Side-chain requirements of a minibinder against a bacterial CXXX repeat peptide modification system protein

A protein surface that mixes hydrocarbon with charge poses a double problem: a binder must cover the nonpolar side chains while leaving the charged ones either water or a suitable partner. The largely helical site studied here, on a bacterial CXXX repeat peptide modification system protein, is such a surface. All effects on binding, like the structures behind them, were computed rather than measured.

Target sequence: MKNEMVGVVLESEKEEILQLYERKTALQELINSFNDTAMIHDNLYERIVKDLGQTMVAMENWWACTSKKYQWKRHPDSNWTIDFNTNEINLVRSEVNA

Starting 64-residue minibinder: SYDDLSPDQKDLVEILPIFLPILIPKFIREVKESGQKKATIEELKKFIQLLKTVVKIFTDLINQ

This is the structural model for those sequences.
């Protein structure tokens, strides 16, 4: 996988998306945990799924707003990623098998 | 004590222990699959952050 650095974001901007990424990861682990147990707390499960959807929309909005602000290089075969240690935005070629 | 908790905190206390028995063995398995006998400091930090984030999510949901 080849990376090309196309931008840098502010620390405050990085903190915003980092919190969303951490929340998304935790929500996914909670959903997986429901699937691994016979949990009968349907109201909580539904609220977790809803929160995941809202979190993903917020992440999409962050990428849309930030890319519009900074006008990073874009390629149809690549996705942007962020390095949370350096605040760098990298263009990474999309691969269909992880 | 338990009786001093708000209703929202009581729900968190009752539900969170259900997830810990699931998350801890999963973390251990992931460390073993990486070919290591023990978790690295970075893996431990990520797991601790995951637990902190889970607590925050439950707190947010209770306060809705």

The starting design, which served as the current lead until a mutant bettered it, laid two helices across the site. The first reached target S33, F34, T37, M39 and H41, the second ran from target E22 and R23 to R47, and both met target E29, L30 and L44. Each mutant was made from the current lead and compared with it.

The first mutant was I22→V/L23→V/T53→D. In the binder's first helix, I22 rested on target T37 and L23 grazed target E29 and S33, while T53 in the second lay against target R23 and A26. Predicted affinity decreased. Binder V22 shifted to target S33 and D36, and D53 sat against target E22, a plausible source of repulsion. Binder F19 also lost target F34 and M39, and new polar contacts elsewhere apparently did not compensate.

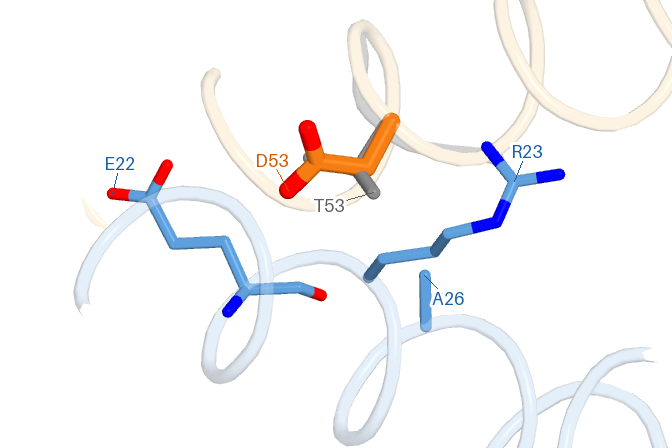
Binder T53→D beside target E22, R23 and A26, with the old side chain in gray, the new one in orange and target residues in blue. The close-ups each come from a single predicted structure, whose polar contacts are dashed; only those that persist from model to model count as bonds in the text.

V54→L/K56→R/I57→P altered the second helix, where V54 touched target L30, K56 lay near the like charge of target R23, and I57 nestled among target R23, A26, L27 and L30. This mutant was predicted to bind far worse. No reliable bound arrangement emerged. Proline lacks the amide hydrogen needed within a helix, making it the likeliest culprit, although its effect was not isolated.

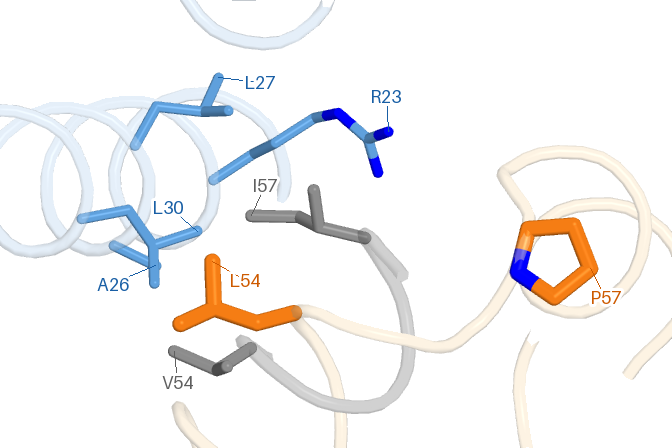
Binder V54→L/I57→P superimposed on the current lead's pose, with target R23, A26, L27 and L30.

I57→M changed only the isoleucine seated among target R23, A26, L27 and L30. Predicted binding was greatly reduced, and the binder could not be placed with confidence. Since methionine is also nonpolar, the position probably depended on the particular branched shape of isoleucine as well as its hydrophobicity.

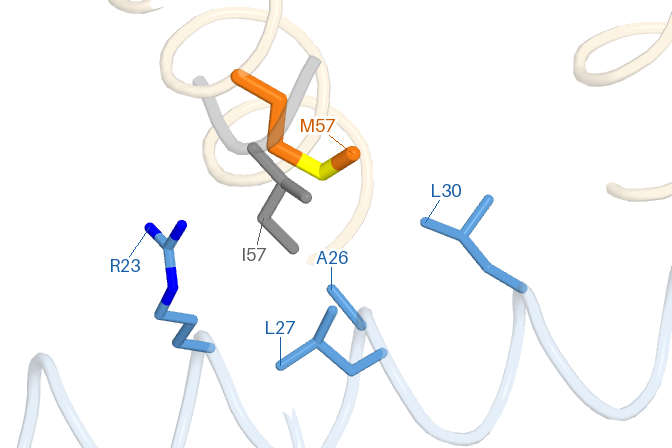
Binder I57→M overlaid on the current lead's pose, with target R23, A26, L27 and L30.

F58→T replaced the neighboring binder residue, whose ring lay against target L30 and L44. The change was predicted to be strongly deleterious and left the complex uncertain. A small, polar threonine presumably could not span those leucines.

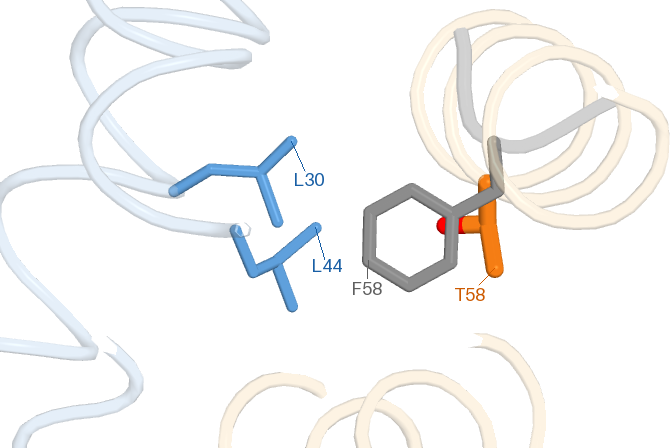
Binder F58→T with target L30 and L44.

P25→E/K32→R involved first-helix residues that made no lasting contact with the target. Predicted affinity increased, and this mutant became the current lead. Neither new side chain engaged the target, but binder E30 no longer lay near the like charge of target E29. Relief of that repulsion, or a more regular helix without this proline, may have contributed.

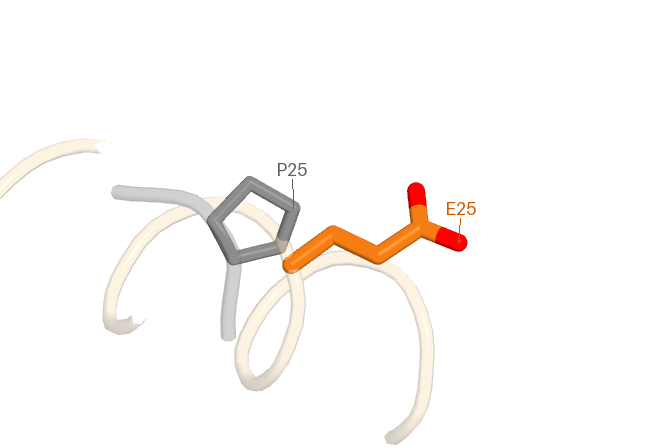
Binder P25→E, with no target residue near enough to draw.

Next came D11→N/T53→A/L61→R. Binder D11 brushed target H41, T53 lay on target R23 and A26, and L61 leaned on target R47 and formed a backbone hydrogen bond to it. The combination was expected to reduce affinity sharply. It gave no dependable pose, so repulsion between the new arginine and target R47 remained only one possible cause.

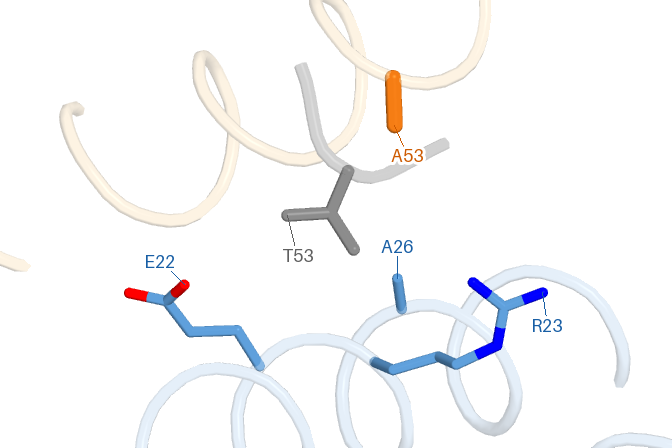
Binder T53→A superimposed on the current lead's pose, with target E22, R23 and A26.

E25→P/K56→Q/L61→Y restored proline at a position without steady contacts, removed the lysine near target R23 and replaced the leucine on target R47. Predicted binding was reduced. Binder Y61 contacted target L44, R47 and D51 and hydrogen-bonded to D51, but binder Q56 had no stable partner, and packing on target M39, R23 and A26 thinned elsewhere. Those losses or the returning proline could have been responsible, and the tyrosine's own effect was unresolved.

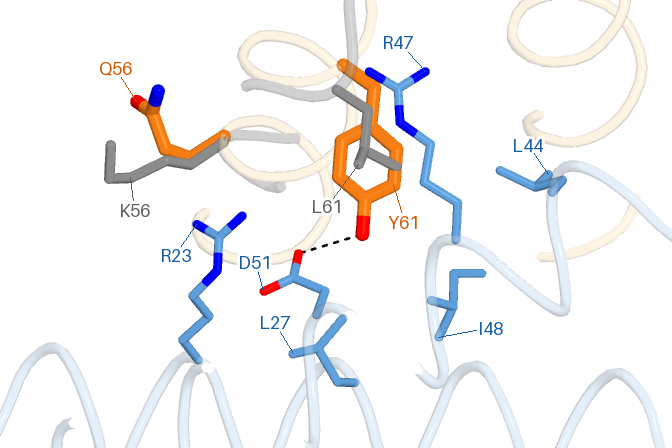
Binder K56→Q/L61→Y with target R23, L27, L44, R47, I48 and D51.

L16→N exchanged a first-helix leucine that had no regular partner on the target. The mutant was predicted to bind worse. Asparagine found no partner either, so the contacts did not explain the result. The leucine may have supported the binder's own fold, a role for which asparagine, polar and a weak helix former, is poorly suited.

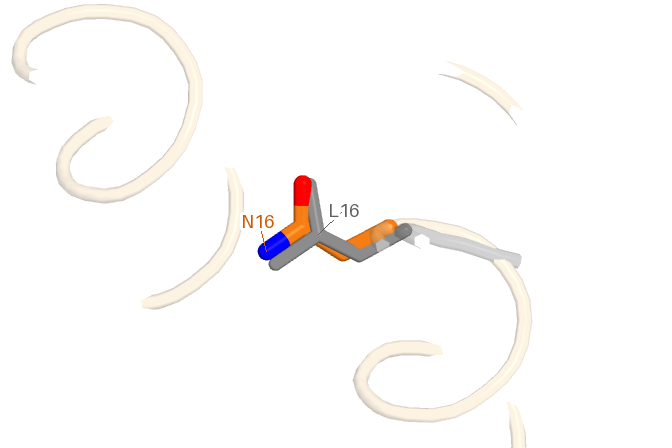
Binder L16→N, with no target residue close enough to be shown.

L61→F was a single change to the leucine on target R47, near the end of the second helix. It was predicted to be beneficial and was carried forward. Binder F61 retained the backbone hydrogen bond and spread across target L44, R47, I48 and D51, suggesting that a broad nonpolar ring covered surface that leucine could not reach.

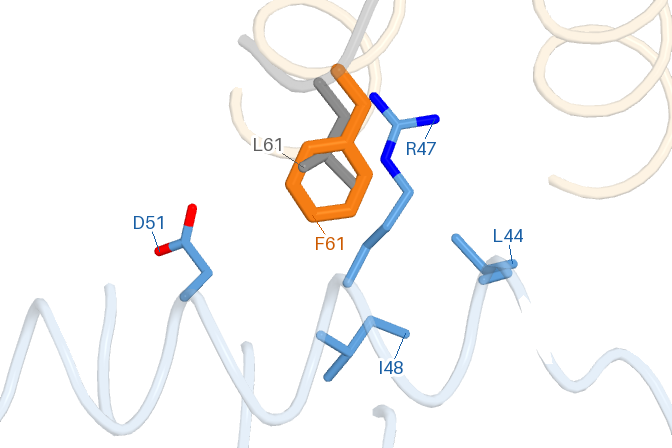
Binder L61→F with target L44, R47, I48 and D51.

D11→E/I15→L/A39→P combined two first-helix changes with one in a loop. In the current lead, D11 hydrogen-bonded to target H41, I15 lay against target M39, H41 and L44, and binder A39 had no persistent contact. Predicted binding was improved, and all three changes were kept. Binder E11 preserved the hydrogen bond, L15 held target H41 and L44 but not M39, and binder P39 stayed out of the interface. No added contact accounted for the gain, which might have reflected the longer reach of glutamate or a stiffer loop.

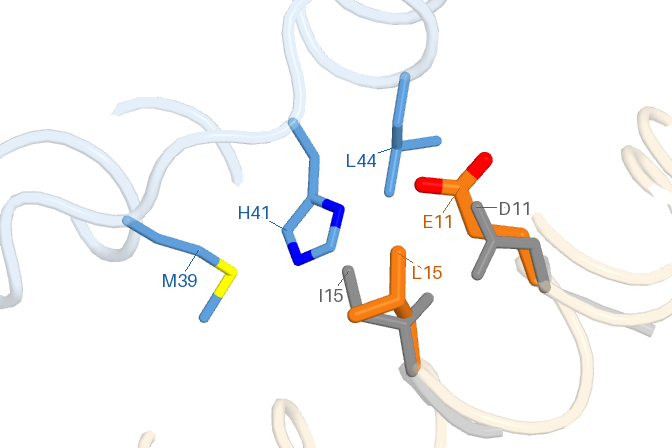
Binder D11→E/I15→L beside target M39, H41 and L44.

S6→N/P17→A/K37→E replaced two loop residues and a first-helix proline, none of which consistently touched the target. Together they were expected to enhance affinity, and the mutant became the current lead. The new residues likewise formed no lasting contacts. Alanine favors a helix much more than proline does, so a steadier first helix was a plausible explanation, although the three effects could not be separated.

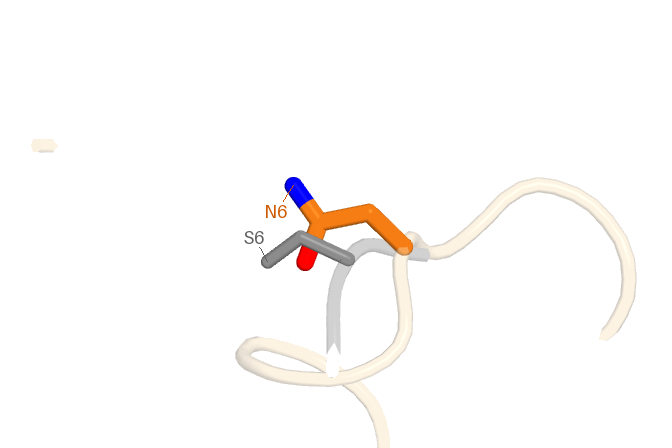
Binder S6→N, with no target residue within drawing range.

L12→Y/L50→K changed a leucine in each helix. Binder L12 skimmed target L44 and R47, whereas L50 covered target T25, A26 and E29. Predicted affinity decreased. This was despite Y12 settling against target L44 and R47, with a hydrogen bond to the latter, and K50 forming a salt bridge with target E29. The lysine no longer covered target T25 and A26, and that packing may have been worth more than the new polar pairs.

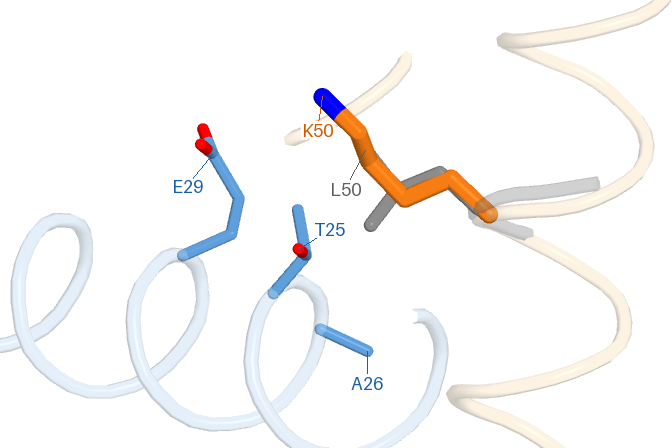
Binder L50→K with target T25, A26 and E29.

In D60→G/F61→Q, the original aspartate formed a salt bridge with target R23, and the phenylalanine spanned target L44, R47, I48 and D51. The pair was predicted to be strongly deleterious. Binder G60 had no partner, Q61 engaged only target R47, and Q64 lost its hydrogen bond to that arginine. Removal of the salt bridge, loss of the ring and loosening of the helix by glycine could each have contributed.

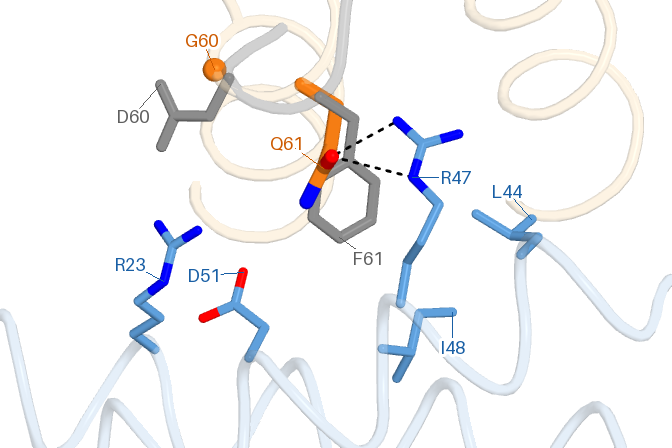
Binder D60→G/F61→Q with target R23, L44, R47, I48 and D51.

Q49→N/V54→W lay earlier in the second helix, where Q49 rested on target E22 and V54 on target L30. Predicted binding was greatly reduced. Binder N49 hydrogen-bonded to target E22, and W54 contacted target A26 and L30, with a hydrogen bond to the A26 backbone. In the other helix, however, binder E11 and L15 both left target H41, and E11 paired with target R47. The bulky tryptophan may have shifted the whole binder on the site.

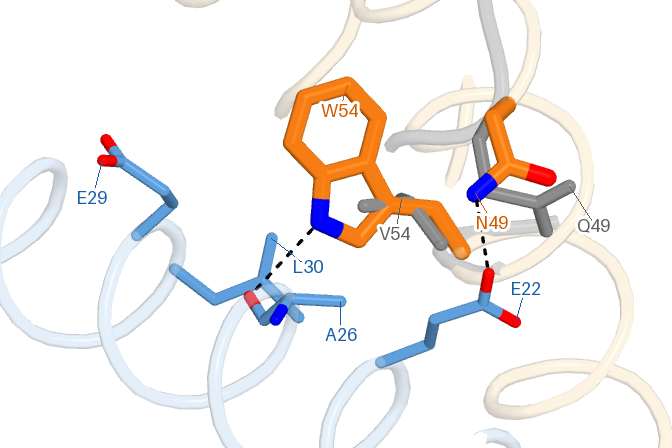
Binder Q49→N/V54→W with target E22, A26, E29 and L30.

F19→L/Q49→E/I57→V involved both helices. Binder F19 lay across target L30, S33, F34, M39 and L44, binder Q49 adjoined target E22, and I57 met target R23, A26 and L27. This mutant was predicted to bind far worse. Binder L19 retained only target M39, V57 lost target A26, and E49 placed a negative charge beside target E22. Reduced nonpolar coverage and added repulsion probably acted together.

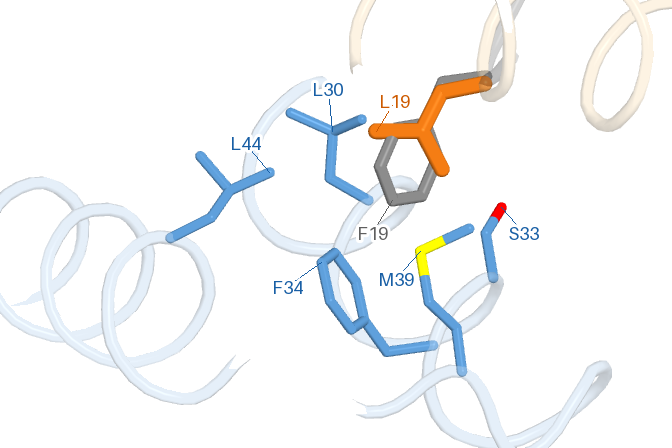
Binder F19→L with target L30, S33, F34, M39 and L44.

K26→E/K56→E/I57→K reversed two charges and introduced another. Binder K26 had formed a salt bridge with target E29, K56 lay near target R23, and I57 sat against target R23, A26 and L27. Predicted affinity decreased steeply, and no trustworthy complex was obtained. Any attraction between binder E56 and target R23 was presumably outweighed by an acid facing target E29 and a lysine in a largely nonpolar seat.

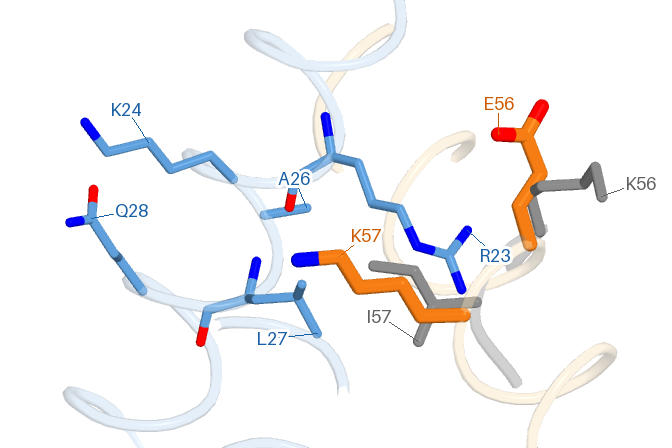
Binder K56→E/I57→K overlaid on the current lead's pose, with target R23, K24, A26, L27 and Q28.

E11→V/I18→E/T53→I replaced the glutamate that touched and hydrogen-bonded to target H41, an isoleucine that only grazed target M39, and the threonine on target R23 and A26. The combination was expected to reduce affinity. Binder I53 extended its packing to target E22, and E18 remained at the fringe of target M39, but V11 scarcely reached target H41. Loss of the hydrogen bond there was a likely, though unisolated, cause.

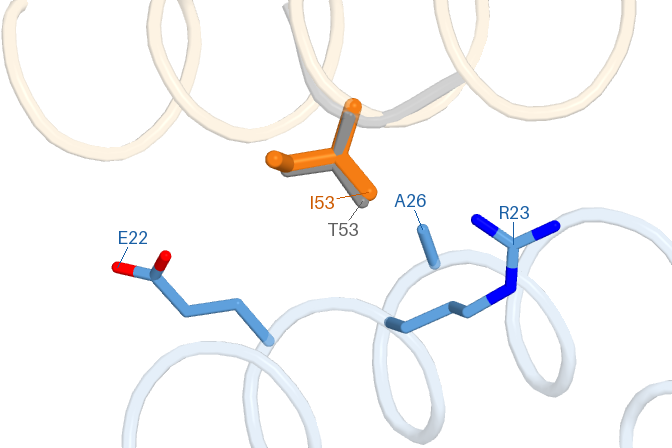
Binder T53→I with target E22, R23 and A26.

F19→M/F61→R exchanged two binder rings, one lying on target L30, S33, F34, M39 and L44, the other on target L44, R47, I48 and D51. The changes were predicted to be highly deleterious, and the binder's placement became uncertain. Flexible methionine probably could not reproduce the flat face of phenylalanine, while arginine would have brought positive charge toward target R47.

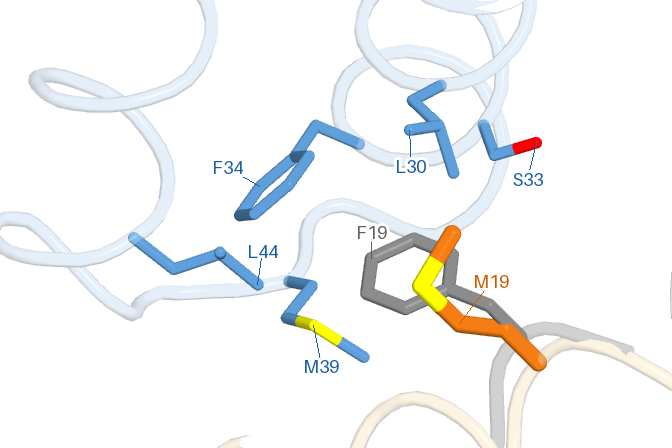
Binder F19→M superimposed on the current lead's pose, with target L30, S33, F34, M39 and L44.

The best design overall carried S6→N/D11→E/I15→L/P17→A/P25→E/K32→R/K37→E/A39→P/L61→F. It was predicted to bind far better than the starting design, and its interface was modelled with confidence.

Final sequence: SYDDLNPDQKELVELLAIFLPILIEKFIREVRESGQEKPTIEELKKFIQLLKTVVKIFTDFINQ

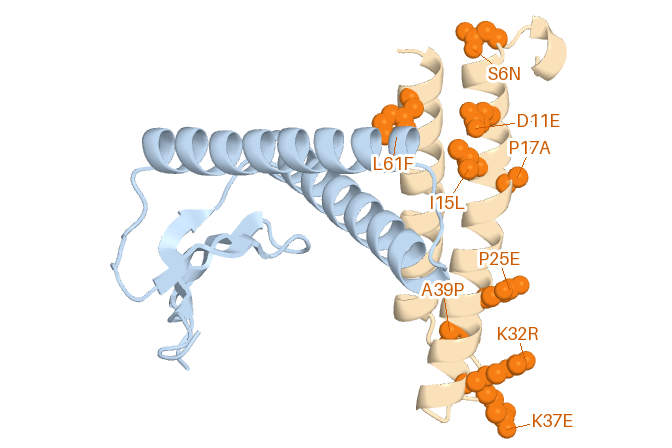
The final complex, with the target in pale blue, the binder in pale orange and side chains that differ from the start as orange spheres.

The predictions favored a closely fitted nonpolar center over target A26, L27, L30, F34, M39 and L44. On the binder, this meant phenylalanines at 19, 58 and 61, a branched isoleucine at 57, leucines at 15 and 50, and small, uncharged residues at 53 and 54. Single changes supported the choices at 57, 58 and 61, while the rest were inferred from combinations. Around this center, the favored design paired binder D8 and Q64 with target R47, E11 with target H41, K26 with target E29, and D60 with target R23.

The predictions disfavored mutants that removed the rings, crowded binder position 54, put positive charge at 50, 57 or 61, or set acids at 49 or 53 beside target E22. New hydrogen bonds and salt bridges did not rescue mutants that had lost packing. Away from the interface, the predictions favored keeping binder L16 nonpolar and preferred designs without the helical prolines at 17 and 25, suggesting that this target called for well-formed helices as well as well-matched side chains.